Engineer: The target is a bacterial RNA polymerase sigma factor 70 region 4 type 2 domain-containing protein.

Target sequence: MLARVRRVIEEELTDRQRQALVLLGLQDMPMEDAARKLKTNRNALYKLLHDARLRLRTRLALEDISPHEVLAMFEQK

Starting nanobody, numbered sequentially: QVQLQESGGGLVQAGGSLRLSCAASGRTFSIYEMGWFRQAPGKEREFVAAVEWSSGNTYNADSVKGRFTISRDNAKNTVSLQMNSLKPEDTAVYYCAANSGGLGYIFGEEYWGQGTQVTVSS

The two are predicted to dock like this:
């Protein structure tokens, strides 16, 4: 499952969307700090994340992987 | 899962005030951030204000800074948007939104209300 999820992320997201995923999701960076680090603003960052969400949901559905399963996978250590 | 219900929209003269409210119901324990977006006809939806549920930290778009104040009521799972010194350019449909934060910005659920119309006449 992890290898398939990683492949989907690499294939579907742009470099900026992957950077946002790392900052917000893996590093738990606050939205304002992530926007500053990416040299953008909240409005633009919300749009970037919204687009990423739509692309990933479509592609993960083809792999029979729910977004909830992805969240559960990353919460394990 | 989470349902959002807006109230408080309407027609107001320029310089006037309105207070919007958004009540969350359902599995509200997953909410990390609630806020407001707006969309005028022919324009893209834009961020207005947000509050981080746990910390209480608030954020405003530059276009509404000093005029709009977002607040939360922990007891009722609601957020409110106090809109003062309203201008015709504030005319839009205002949407309440909530998200799970972190990885939830991409993999979590994104919740939206149906919208409430705010019209500011000159």
């Amino acid at each position: 499952m992890l290898a398939r999820v990683r492949r989907v992320i690499e294939e579907e997201l742009t470099d900026r969307q992957r950077q946002a995923l790392v900052l917000l999701g893996l590093q738990d960076m606050p939205m304002e700090d992530a926007a500053r680090k990416l040299k953008t603003n909240r409005n633009a960052l919300y749009k970037l994340l919204h687009d990423a969400r739509l692309r990933l949901r479509t592609r993960l559905a083809l792999e029979d992987i729910s977004p909830h399963e992805v969240l559960a996978m990353f919460e394990q250590k | 899962q989470v349902q959002l219900q807006e109230s408080g929209g309407g027609l107001v003269q320029a310089g006037g005030s309105l207070r919007l409210s958004c009540a969350a119901s359902g599995r509200t324990f997953s909410i990390y951030e609630m806020g407001w977006f707006r969309q005028a006809p022919g324009k893209e939806r834009e961020f207005v204000a947000a509050v981080e549920w746990s910390s209480g930290n608030t954020y405003n778009a530059d276009s509404v800074k000093g005029r709009f104040t977002i607040s939360r009521d922990n007891a009722k799972n609601t957020v409110s948007l106090q809109m003062n010194s309203l201008k015709p350019e504030d005319t839009a449909v205002y949407y309440c939104a909530a998200n799970s934060g972190g990885l939830g910005y991409i993999f979590g659920e994104e919740y939206w209300g149906q919208g409430t119309q705010v019209t500011v006449s000159s």

Analyst: All structures and binding effects here are computed predictions, not measurements.

Engineer: True or false: with leucine in place of Gly104 and aspartate in place of Glu109, both in CDR3, the binder is predicted to bind less well.

Analyst: True, far less well. Gly104 hydrogen-bonds through its backbone to the target's Arg53, while Glu109 only grazes Arg53 and Arg57. The variant has no reliable pose. Leucine may crowd the loop, but this trial cannot separate the substitutions.

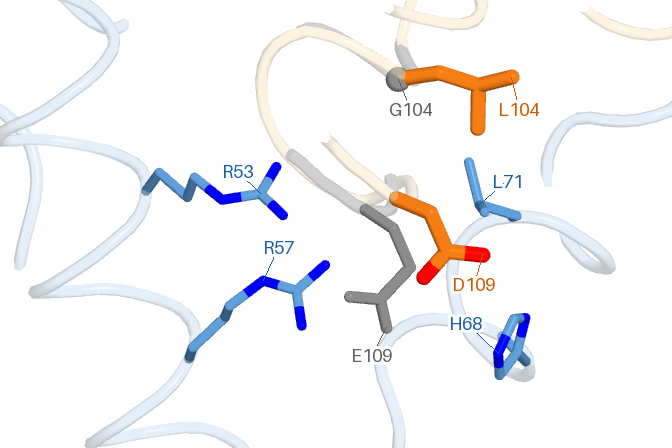
Leucine at 104 and aspartate at 109 near the target's Arg53 and Arg57, with old side chains gray, new ones orange and target residues blue. These views use one predicted model apiece and draw its polar contacts as dashes; the description keeps to bonds found in a majority of the models.

Engineer: Is phenylalanine in place of Glu109 a predicted improvement on the parent sequence?

Analyst: No, a large step backward, with no dependable placement. Although glutamate hardly touches the target's Arg53 and Arg57, its negative charge may suit that positive neighborhood better than a bulky ring.

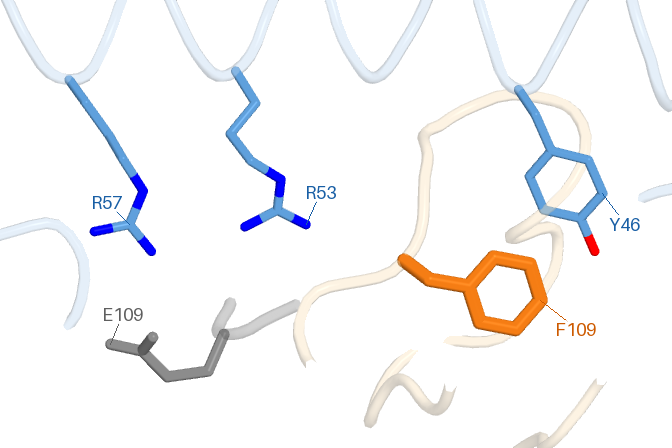
Phenylalanine at 109, overlaid on the parent's pose, with the target's Arg53 and Arg57.

Engineer: Would leucine in place of Tyr59 and arginine in place of Leu103 leave predicted binding unaffected?

Analyst: No, it drops sharply. Tyr59 in CDR2 rests against the target's Glu32 and Arg42, and Leu103 in CDR3 against its Gly25 and Phe74. No credible pose remains. Losing the ring or putting charge on a nonpolar patch could each be responsible.

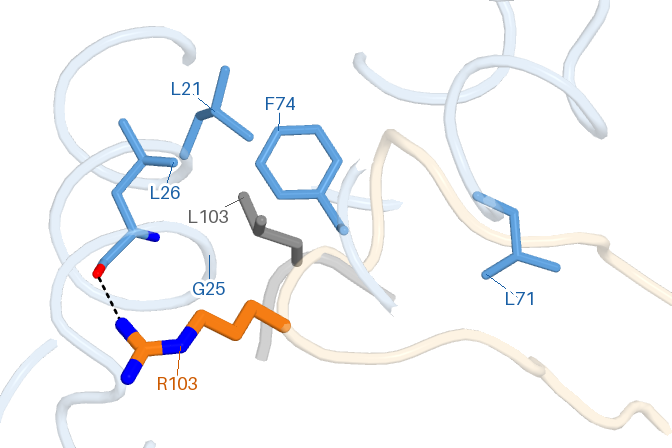
Arginine at 103 with the target's Gly25 and Phe74.

Engineer: True or false: arginine in place of Tyr59 weakens predicted binding.

Analyst: True, greatly, and the binder's position becomes uncertain. Arginine might seem a partner for the target's Glu32, but it would also sit near Arg42. Tyrosine's flat, uncharged ring probably fits against both better.

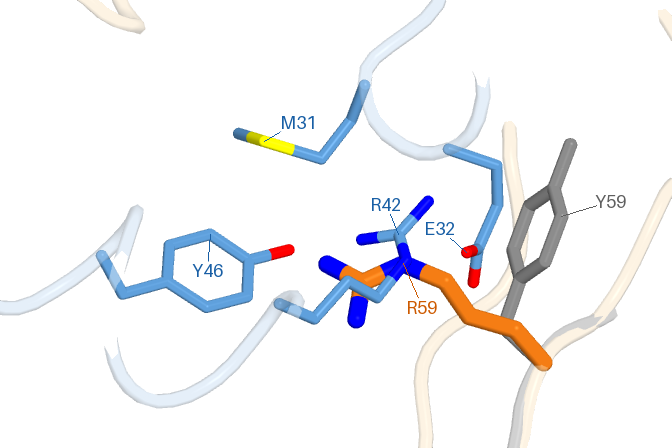
Arginine at 59, overlaid on the parent's pose, with the target's Glu32 and Arg42.

Engineer: Does isoleucine in place of Leu103 improve on the parent in the predictions?

Analyst: No, it is far worse, with no convincing pose. Isoleucine is similarly hydrophobic but branches nearer the backbone, so packing against the target's Gly25 and Phe74 seems to depend on shape.

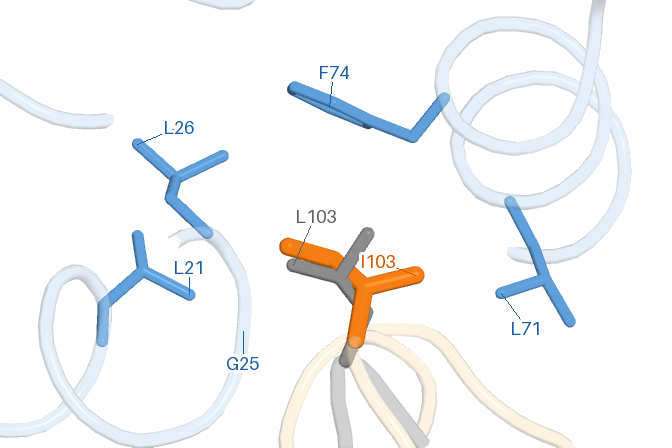
Isoleucine at 103 with the target's Gly25 and Phe74.

Engineer: Is predicted binding unchanged with isoleucine in place of Leu103 and leucine in place of Phe107?

Analyst: No, it falls steeply, again without a trustworthy pose. In the parent, CDR3's Phe107 nestles among the target's Leu56, Leu60, Val70 and Leu71. Isoleucine is already damaging alone, so this says little about position 107.

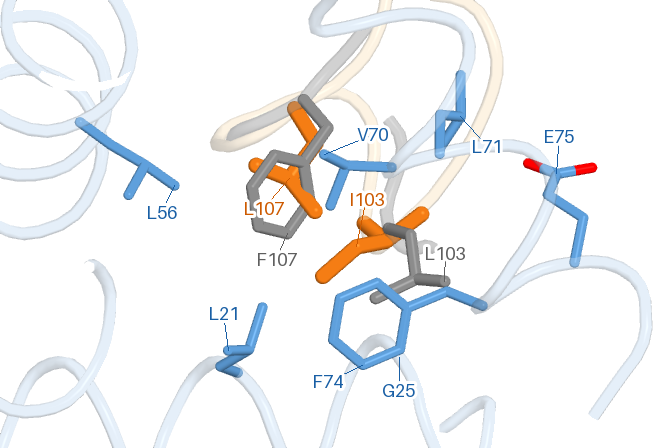
Isoleucine at 103 and leucine at 107 with the target's Gly25, Leu56, Val70, Leu71 and Phe74.

Engineer: True or false: with aspartate in place of Ala50 and valine in place of Ile106, predicted binding falls below the parent's.

Analyst: False, it is predicted to bind better, and this becomes the parent sequence. Ala50 in CDR2 scarcely reaches the target's Arg42 and Tyr46. Aspartate forms a salt bridge with the former and a hydrogen bond with the latter, as the binder's Glu33 does. In CDR3, valine keeps isoleucine's contact with the target's Leu21 and trades Leu49 for Leu56. The new polar bonds are a plausible cause, but neither substitution is tested alone.

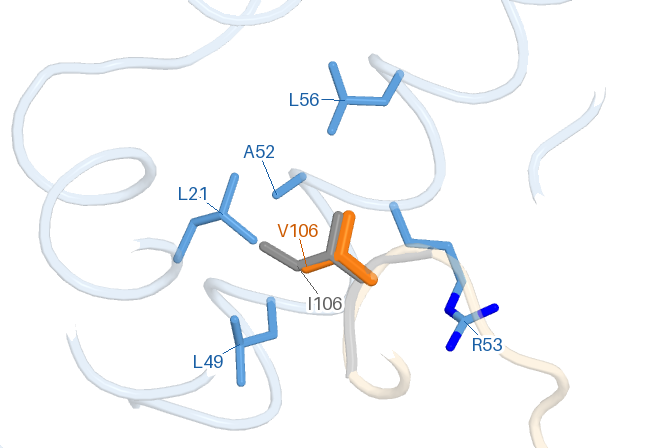
Valine at 106 with the target's Leu21, Leu49 and Leu56.

Engineer: Are tryptophan in place of Tyr59 and phenylalanine in place of Leu103 a predicted advance on this parent?

Analyst: No, a large setback. Tryptophan still lies against the target's Glu32 and Arg42, and phenylalanine keeps Gly25 and Phe74 while adding Leu21 and Leu26. These contacts do not explain the loss: touching more of the target need not mean fitting better.

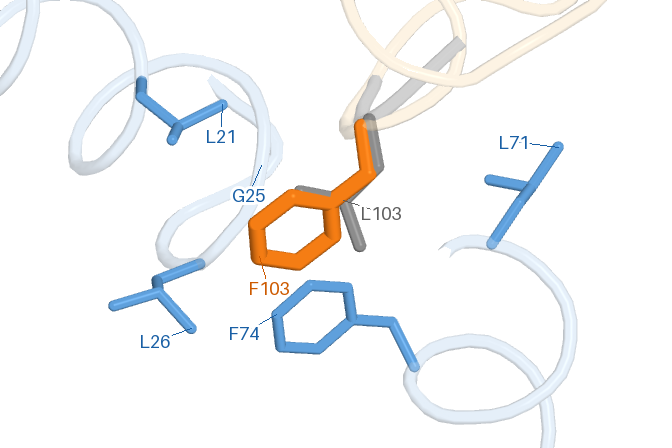
Phenylalanine at 103 with the target's Leu21, Gly25, Leu26 and Phe74.

Engineer: Would leucine in place of Phe107, by itself, leave predicted binding unaffected?

Analyst: No, it drops greatly, and no reliable pose emerges. Here Phe107 packs against the target's Leu21, Leu56, Leu60, Val70 and Leu71, with a backbone hydrogen bond to Arg57. The smaller leucine probably cannot fill this hydrophobic pocket.

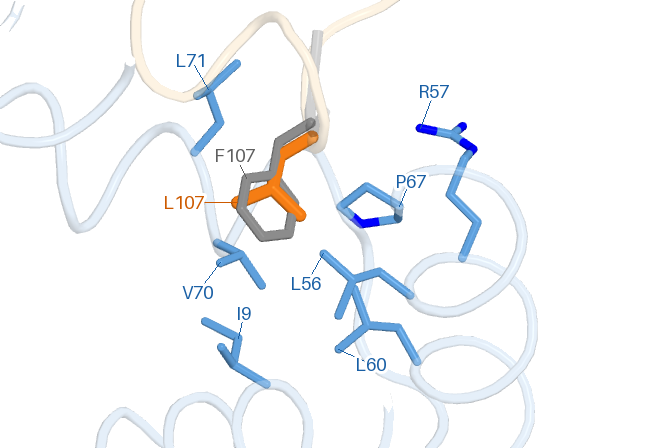
Leucine at 107 with the target's Leu56, Leu60, Val70 and Leu71.

Engineer: True or false: glutamate in place of Val106 and leucine in place of Glu109 lower predicted binding.

Analyst: True, by a lot, leaving no settled pose. Glutamate brings charge to where valine meets the target's Leu21 and Leu56, while leucine removes charge near its Arg53 and Arg57. Either mismatch could be the cause.

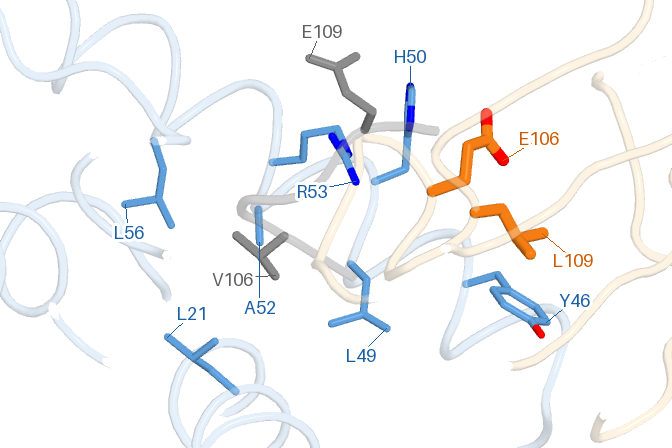
Glutamate at 106 and leucine at 109, overlaid on the parent's pose, with the target's Leu21, Arg53 and Leu56.

Engineer: Do phenylalanine in place of Leu103 and leucine in place of Gly104 give a predicted improvement?

Analyst: No, a major decline, with no credible placement. Both add bulk where the loop meets the target's Gly25, Phe74 and Arg53. Each also appears in an earlier unfavorable pair, so their shares remain unclear.

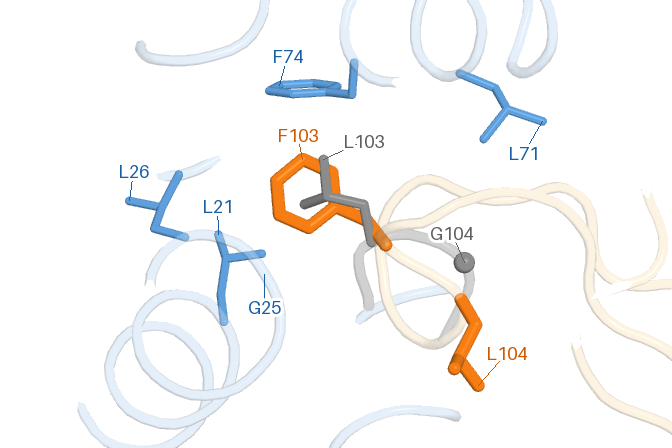
Phenylalanine at 103 and leucine at 104 with the target's Gly25 and Phe74.

Engineer: Is predicted binding unaffected by glutamine in place of Glu52 and phenylalanine in place of Tyr105?

Analyst: No, it is much weaker, and the pose is uncertain. Glu52 in CDR2 only brushes the target's Pro30, Met31 and Arg42. Tyr105 in CDR3 packs against its Leu24, Met31 and Leu49, and bonds through the backbone to Arg53. Phenylalanine could in principle do the same, so the contacts leave open whether the lost hydroxyl or the lost charge matters.

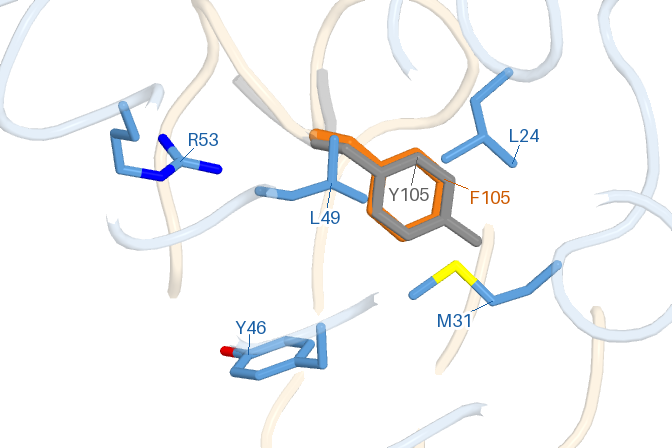
Phenylalanine at 105 with the target's Leu24, Met31, Leu49 and Arg53.

Engineer: True or false: with leucine in place of Tyr59 and tyrosine in place of Gly104, the binder falls behind its parent in predicted binding.

Analyst: True, far behind, with no dependable pose. One substitution removes the ring beside the target's Glu32 and Arg42, and the other adds a ring where the backbone approaches Arg53. Either could disturb the fit.

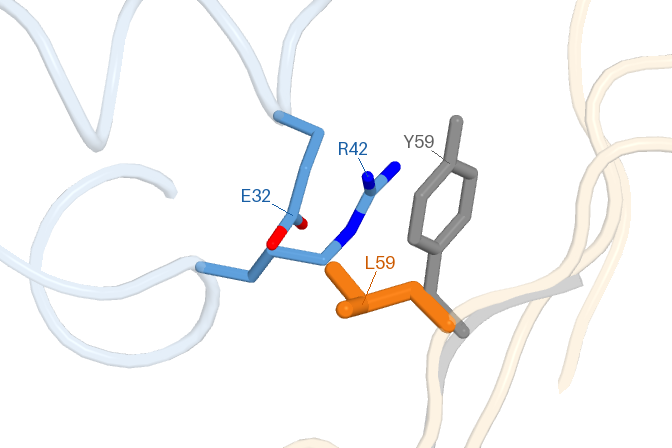
Leucine at 59, overlaid on the parent's pose, with the target's Glu32 and Arg42.

Engineer: Is aspartate in place of Gly102 predicted to be an improvement?

Analyst: No, a large step backward, without a convincing pose. This CDR3 glycine just skims the target's Leu24, Gly25 and Asp28. Aspartate might be repelled by Asp28, or restrict a bend that glycine allows.

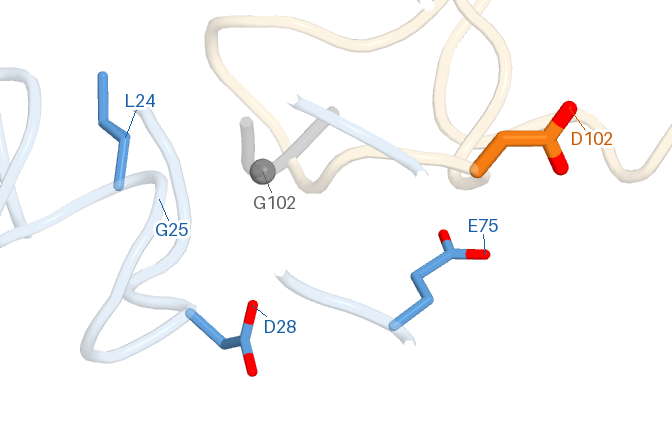
Aspartate at 102, overlaid on the parent's pose, with the target's Leu24, Gly25 and Asp28.

Engineer: Would leucine in place of Tyr32 and aspartate in place of Gly104 leave predicted binding as it is?

Analyst: No, it drops sharply, and the placement is unreliable. The binder's Tyr32, in CDR1, has only slight contact with the target's Pro30. Aspartate might seem suited to the target's Arg53, but that bond comes from Gly104's backbone. Every replacement of this glycine fares badly, suggesting little tolerance for a side chain, though each comes with another substitution.

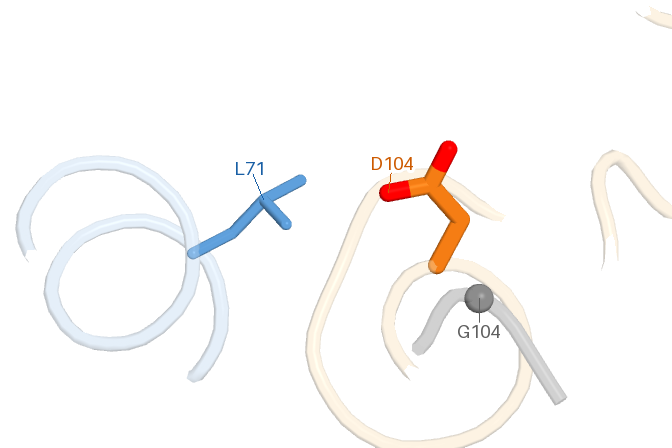
Aspartate at 104 with the target's Leu71.

Engineer: True or false: aspartate in place of Glu109, alone, reduces predicted binding.

Analyst: False, predicted binding improves, and the substitution is kept. Glutamate only grazes the target's Arg53 and Arg57, whereas aspartate hydrogen-bonds to its His68. The shorter side chain apparently positions the same charge better. This also points to leucine at 104 as the problem in the first trial, although the parent differs.

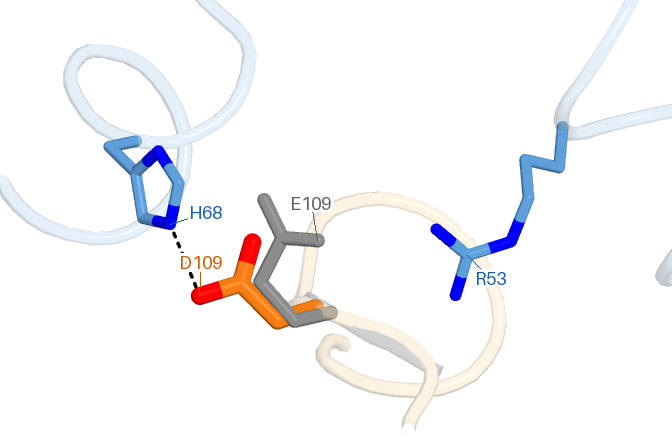
Aspartate at 109 with the target's Arg53 and His68.

Engineer: Which design is best overall?

Analyst: The one combining Asp50, Val106 and Asp109. It has a confidently modeled interface and is predicted to bind far better than the start.

Final sequence: QVQLQESGGGLVQAGGSLRLSCAASGRTFSIYEMGWFRQAPGKEREFVADVEWSSGNTYNADSVKGRFTISRDNAKNTVSLQMNSLKPEDTAVYYCAANSGGLGYVFGDEYWGQGTQVTVSS

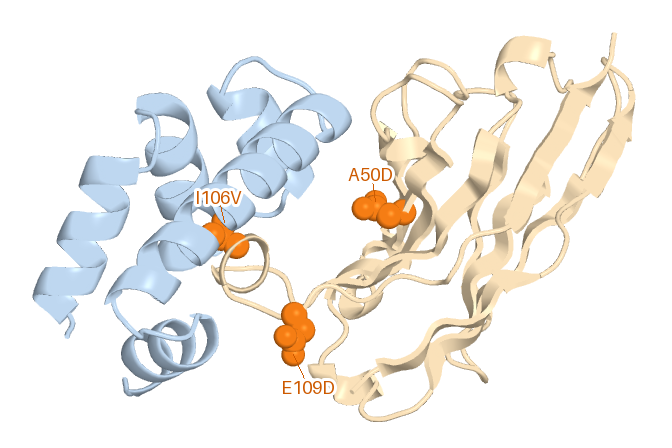
The final complex, with the target pale blue, the binder pale orange and the substituted side chains as orange spheres.

Engineer: What does this target want from a binder?

Analyst: The predictions favor a closely fitted hydrophobic CDR3. Phe107 fills the pocket around the target's Leu56, Leu60, Val70 and Leu71, with Leu103, Tyr105 and Val106 covering the neighboring surface. The backbones of Gly104, Tyr105 and Gly108 bond to the target's Arg53.

They also favor well-placed acids: the binder's Glu33 and Asp50 at the target's Arg42 and Tyr46, Glu44 at Lys47, Asp109 at His68, and Glu110 at Arg53. The binder's Tyr59 rests against Glu32 and Arg42, while its framework residues Phe37 and Phe47 pack on Tyr46, though these two are never varied.

They disfavor shrinking Phe107, reshaping Leu103, and putting arginine at 59, aspartate at 102 or phenylalanine at 109. On weaker evidence from paired substitutions, they also favor keeping Gly104 and avoiding charge at 103 and 106.